Shaping a minibinder against YwjG

The target is the uncharacterized Bacillus subtilis protein YwjG, or possibly one domain of it: MLKIFTTQLTGIFSRIQDKESDAIEDGARLLAQAVISGHSIYLYGANELQGVFYEATESKEPFPSVKAFPENAEEVTESDRVLMFCSGTGTAEEQELAKELYEKGAGVVCVSPAAKDSAGIEQYCDVHIDSKLKMPLVPDEDGTRYGFPSLMTALYVYHALSFTLKEILQEYA

The starting design is an 80-residue minibinder: SEEEQEEIIEEYEELAEELKEEFLEELAEIPEEERKELYVEFLEALYDLNYDYQKYVDDDGVDELEEIKLNVEDEAHAGL

Predicted structure:
Amino acid sequence: MLKIFTTQLTGIFSRIQDKESDAIEDGARLLAQAVISGHSIYLYGANELQGVFYEATESKEPFPSVKAFPENAEEVTESDRVLMFCSGTGTAEEQELAKELYEKGAGVVCVSPAAKDSAGIEQYCDVHIDSKLKMPLVPDEDGTRYGFPSLMTALYVYHALSFTLKEILQEYA
Amino acid sequence: SEEEQEEIIEEYEELAEELKEEFLEELAEIPEEERKELYVEFLEALYDLNYDYQKYVDDDGVDELEEIKLNVEDEAHAGL
Repeated sequence: MLKIFTTQLTGIFSRIQDKESDAIEDGARLLAQAVISGHSIYLYGANELQGVFYEATESKEPFPSVKAFPENAEEVTESDRVLMFCSGTGTAEEQELAKELYEKGAGVVCVSPAAKDSAGIEQYCDVHIDSKLKMPLVPDEDGTRYGFPSLMTALYVYHALSFTLKEILQEYA
Repeated sequence: SEEEQEEIIEEYEELAEELKEEFLEELAEIPEEERKELYVEFLEALYDLNYDYQKYVDDDGVDELEEIKLNVEDEAHAGL
């Protein structure tokens, strides 16, 4: 079963690399505006996706200008940027939050699987990056499925953004 | 092209059905305690085929390959 999980996960990473490179570039350029102007990148992570914030702040190579998303969204200014790792295609609460930030002009980058007919959180993002993870990857003997590597796929996108952001910021050094 | 993707998806579907049919034929000839290992080998082959064909299609095509894979998988499981 590990072979199946690895094949499926590798396929997701390859499709993100191949299909989402423009969105990743656009997202990184939007986030760079906060760094260059001396403002903040607020990172939101739903449930287990809070692990992206830990990686961004505690790793050997921290993400520049990142702060935890505040309890009060009014603290986010139009000069700040927001990076959201959403639950599924975006819950109603997450969509309302993204909409508020988007209408304020806060530059919103959302990471989630794409919704059918673009009805998910992508409606309220300046940039949407499709994480491609829609269902558990591994079939079980009883016909059910398991293995939903939401944080692994989120971290793949996170690192892609981090590398691209690093390259962009070097041009301003 | 869209026409080229349809041919690729049809070829994939034929190969996926062949894997299922071969699995079900072999399943009828082995002891019950060996069926789990045979089923895993079938799943690995089916999922490798799916992975290999994703390179030739767009995102909508990948969704279609996935639907076929899941249908073939369900039919094979029903044969257990």

The site has two parts. The binder's second helix lies against a helical stretch of the target that includes K3, I4, T7, Q8, G11 and R15. Its third helix mainly meets the target's strands and loops from K132 to R145, where nonpolar M135 and P139 sit among charged residues. All structures here, and all judgments of stronger, weaker or unchanged binding, are computed rather than measured.

Each step makes substitutions in the working design, the best binder so far.

What happens when the starting design receives Y51N, Q54Y and E73R?

Prediction: A large loss of binding, so the starting design stays. Binder Y51 originally rests against target T7, T10 and G11, binder Q54 hydrogen-bonds to target R15, and binder E73 forms a salt bridge with target R145. The variant cannot be placed reliably on the target. Putting a positive charge opposite R145 is a plausible cause, but the three effects cannot be separated.

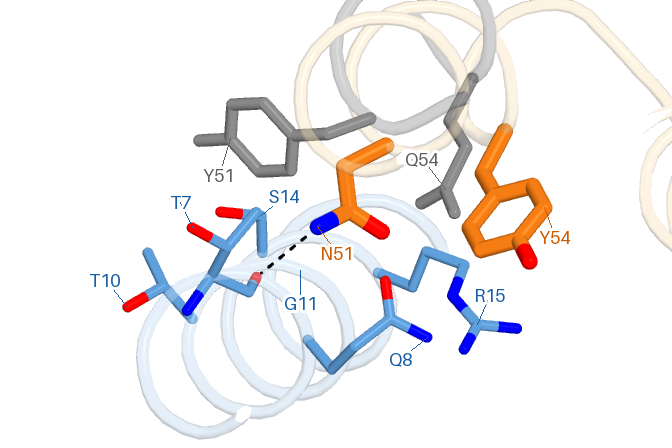
Y51N and Q54Y near target T7, G11 and R15, with old side chains gray, new ones orange and target residues blue. Only one of the repeated predictions is pictured each time, with dashes for its possible hydrogen bonds; only those that persist from model to model count as bonds in the text.

How does the binder fare with V40L, Y56L and H77R?

Prediction: A gain, and this becomes the working design. On the second helix, the longer L40 reaches target M1, where valine had no stable contact. On the third, R77 stays against target G143 but gives up histidine's hydrogen bonds to the target backbone. Binder position 56 has no lasting contact either way. The added nonpolar contact may help, though it is not tested alone.

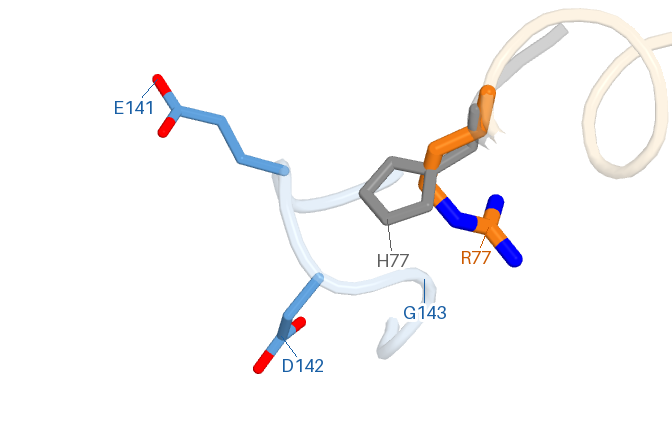
H77R beside target E141, D142 and G143.

What follows from Y12F, L40I and Y51V?

Prediction: A gain, and all three are carried forward. Binder I40 keeps the contact with target M1, while position 12, on the first helix, stays out of the interface. The compact V51 meets target T7 and Q8, where tyrosine covered T7, T10 and G11. Nearby, binder D48 trades its salt bridge with target K3 for a hydrogen bond to T7. The helix may sit better this way, but no single substitution earns the credit.

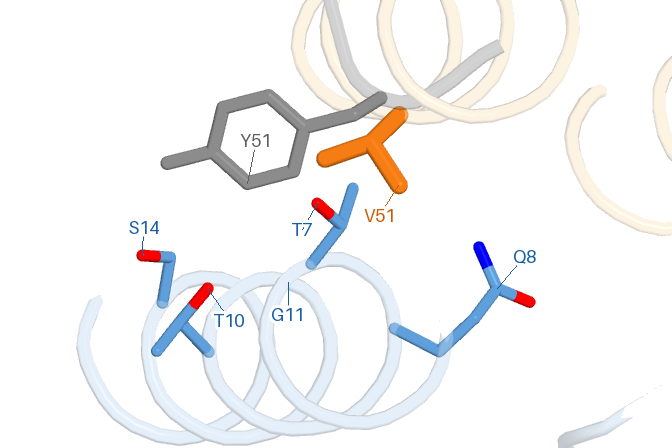
Y51V near target T7, Q8, T10 and G11.

What does E44W do on its own?

Prediction: A loss, so E44 stays. Both side chains lie against target K3 and I4, but only glutamate can pair with the lysine's positive charge. Losing that salt bridge probably contributes, as may the loss of hydrogen bonds to target T7 and R15 farther along the helix.

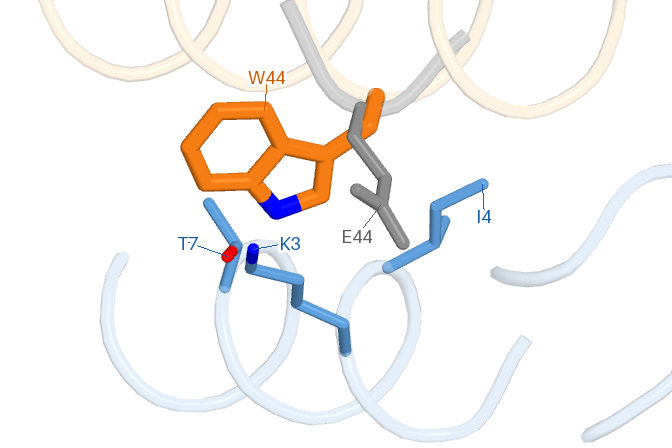
E44W beside target K3, I4 and T7.

Where do D48Q, E66Y and L70F lead?

Prediction: A slight loss, and the set is dropped. Binder Q48 touches target T7 without aspartate's hydrogen bond. On the third helix, Y66 reaches target M135, and F70 adds target R145 to leucine's contact with M135. However, binder D63 loses its salt bridge to target K134, so the extra aromatic surface may not repay the lost polar interactions.

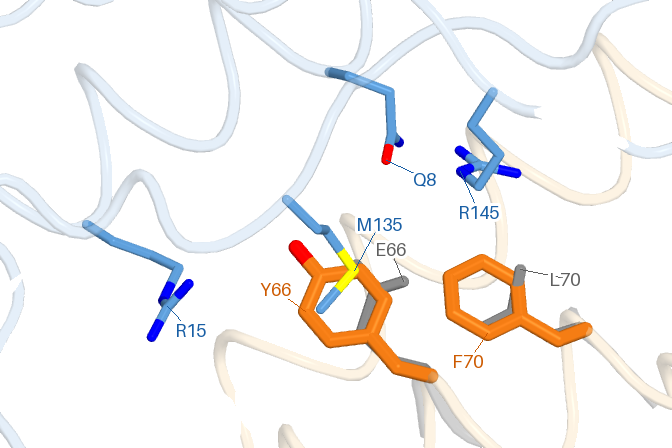
L70F and E66Y among target Q8, R15, M135 and R145.

What about E32K, D48Q and Q54A?

Prediction: Little change, and the working design stands. Binder position 32 has no stable target contact with either charge. Q48 and A54 only graze target T7 and R15, where their predecessors made hydrogen bonds. Those bonds seem dispensable, although a new contact between binder E66 and target M135 may compensate.

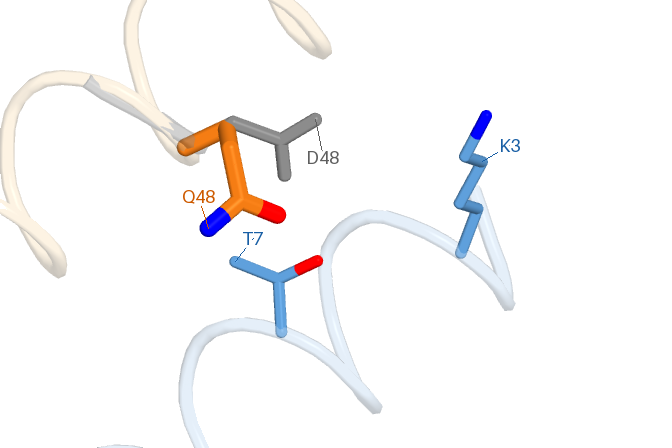
D48Q near target K3 and T7.

How does V51F affect binding?

Prediction: Binding is about the same, and V51 remains. Valine meets target T7 and Q8, whereas phenylalanine spreads over T7, T10 and G11, much as the original tyrosine did. With other contacts shifting around it, this position appears to accept either a small or a large nonpolar side chain.

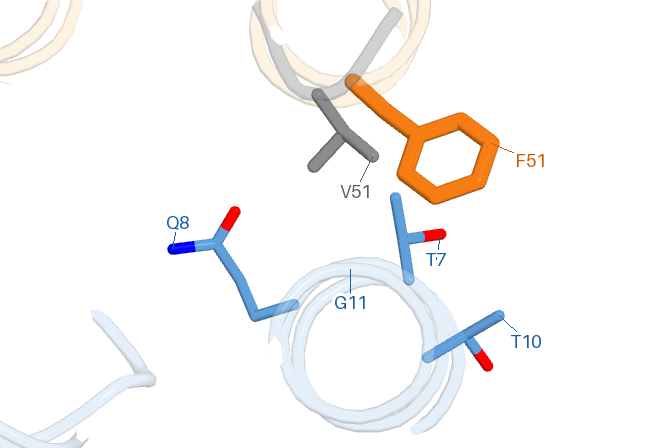
V51F beside target T7, Q8, T10 and G11.

What comes of Y47N, D63Q and E73D?

Prediction: A large loss, and none is kept. In the working design, Y47 spans both parts of the site, touching target I4, Q8 and P139 and hydrogen-bonding to R145. Binder D63 and E73 pair with target K134 and R145. The variant has no dependable bound model. Removing the ring, neutralizing one acid and shortening the other could each contribute.

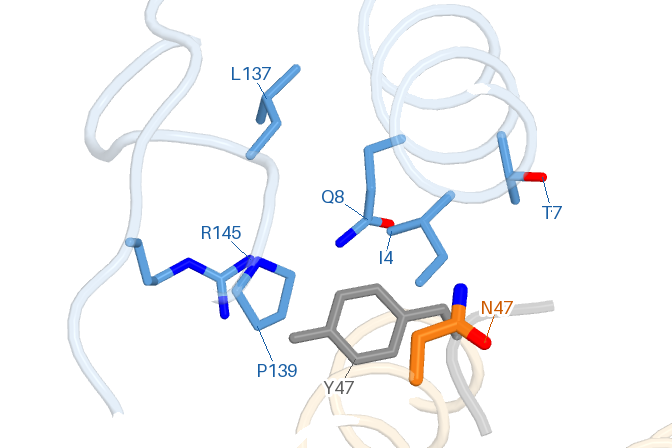
Y47N among target I4, Q8, P139 and R145.

What if the only substitution is D48R?

Prediction: A slight gain, and R48 joins the working design. Arginine lies against target T7 instead of hydrogen-bonding to it, and binder K69 loses its hydrogen bond to target Q8. The longer side chain may cover the threonine better, but the contacts do not clearly explain the gain.

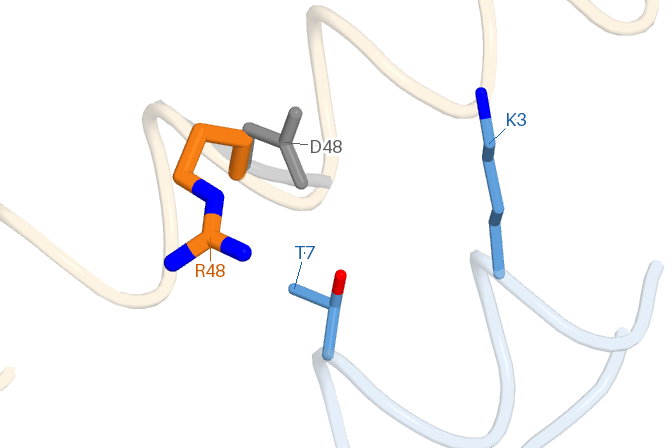
D48R near target K3 and T7.

How do I40W, L43I and Q54W fare together?

Prediction: No real change, so they are set aside. Binder W40 extends beyond target M1 to I4 and P139 through E141. Binder W54 covers target Q8, G11, I12 and R15, where glutamine only brushed R15. Meanwhile, binder positions 43 and 73 both lose touch with target P139, which may offset the added surface.

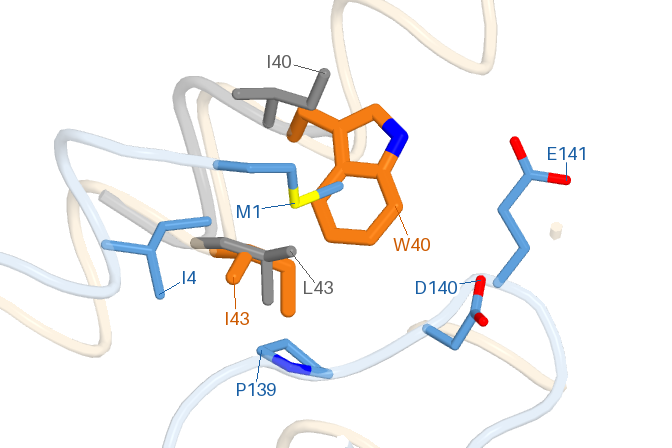
I40W and L43I near target M1, I4, P139 and E141.

What is the effect of K36H, L43G and V51T?

Prediction: The set is predicted to impair binding severely and is discarded. Binder H36 loses lysine's salt bridge to target E141. G43 scarcely reaches target I4, where leucine touched both I4 and P139. Binder T51 hydrogen-bonds to target Q8 in place of valine's contact with T7. Glycine both removes nonpolar surface and tends to destabilize helices, making it a reasonable but unproven suspect.

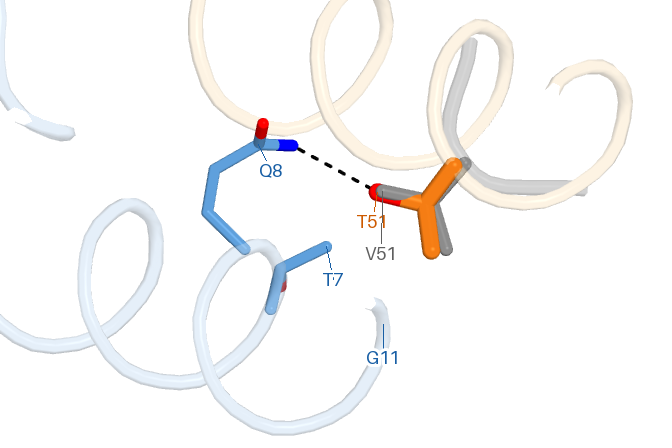
V51T beside target T7, Q8 and G11.

What does R77Y alone bring?

Prediction: A large loss, so R77 stays. Arginine, near the end of the third helix, rests on target loop residues D142 and G143. With tyrosine, the binder's placement becomes uncertain. This acidic loop may suit arginine, or the smaller histidine seen earlier, better than a bulky neutral ring.

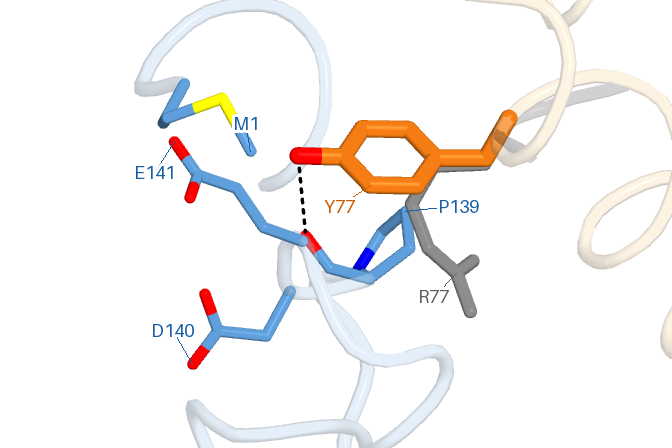
R77Y with target M1, P139, D140 and E141, the previous binder overlaid on the new pose.

What happens with I40Y, L43M and Y47K?

Prediction: A large loss, leaving the working design as it is. The replaced residues form a largely nonpolar patch against target M1, I4 and P139, and no trustworthy complex emerges for the variant. A charged lysine probably fits that patch poorly, although binder Y47 is again changed only alongside other residues.

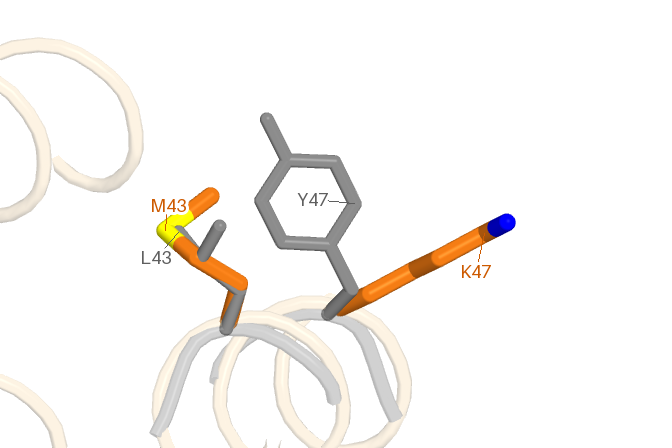
The binder substitutions Y47K and L43M.

How does binding respond to E6Q, R48Q and V51Y?

Prediction: A loss, and the set is not adopted. Binder position 6 stays clear of the interface, Q48 keeps little of arginine's contact with target T7, and Y51 extends from T7 to target T10 and G11. Since phenylalanine was tolerated there, size alone is an unlikely explanation. The tyrosine hydroxyl or the missing arginine may matter.

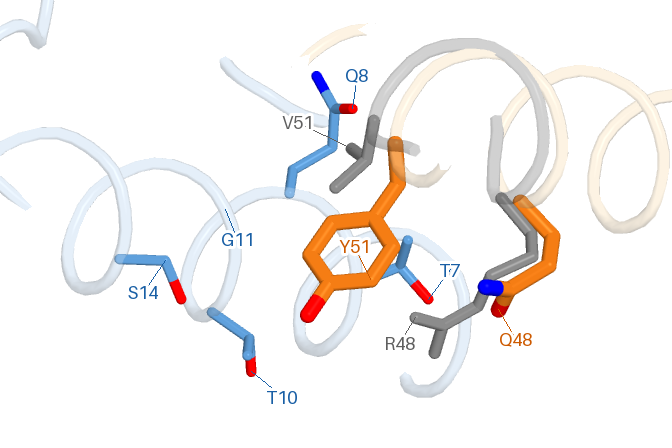
V51Y and R48Q near target T7, Q8, T10 and G11.

What results from V62W, D63E and L70F?

Prediction: Binding is essentially unchanged, and so the working design stays. Binder W62 adds target K132 and K134 to valine's contact with R15. E63 preserves the salt bridge to target K134, and F70 reaches target R145 as well as M135. Again, broader contact brings no predicted gain.

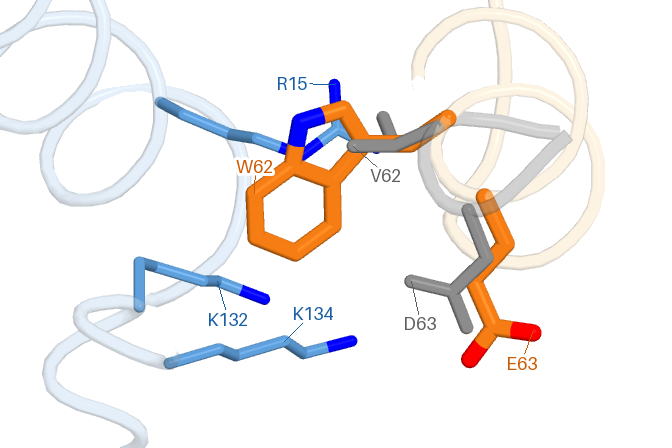
V62W and D63E beside target R15, K132 and K134.

The best design overall carries Y12F, V40I, D48R, Y51V, Y56L and H77R, and is predicted to bind far better than the start: SEEEQEEIIEEFEELAEELKEEFLEELAEIPEEERKELYIEFLEALYRLNVDYQKLVDDDGVDELEEIKLNVEDEARAGL

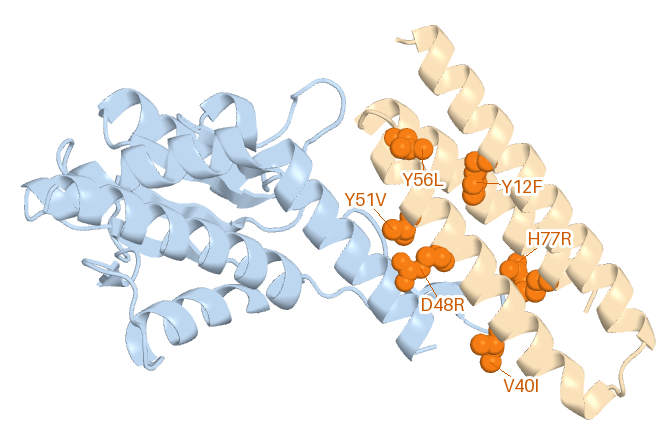
The final complex, with the target pale blue, the binder pale orange and side chains that differ from the start as orange spheres.

The predictions favor a nonpolar center on the binder's second helix: I40 against target M1, L43 against target I4 and P139, and Y47 spanning the site with a hydrogen bond to target R145. Valine or phenylalanine suits binder position 51, and arginine has a slight edge over aspartate at 48. On the third helix, V62 and L70 appear sufficient against target R15 and M135.

Around this center, they favor complementary charges. Binder E44 lies by target K3, D59 by target R15 and K132, an acid at 63 by target K134, and E73 by target R145, while binder K36 and R77 face the target's acidic loop at E141 and D142.

The clearest things to avoid in the binder are tryptophan at 44 and tyrosine at 77. Combined substitutions also caution against removing the ring at 47, placing glycine at 43, or shortening or reversing the acid at 73. Adding aromatic bulk for more contact is not, by itself, predicted to improve binding.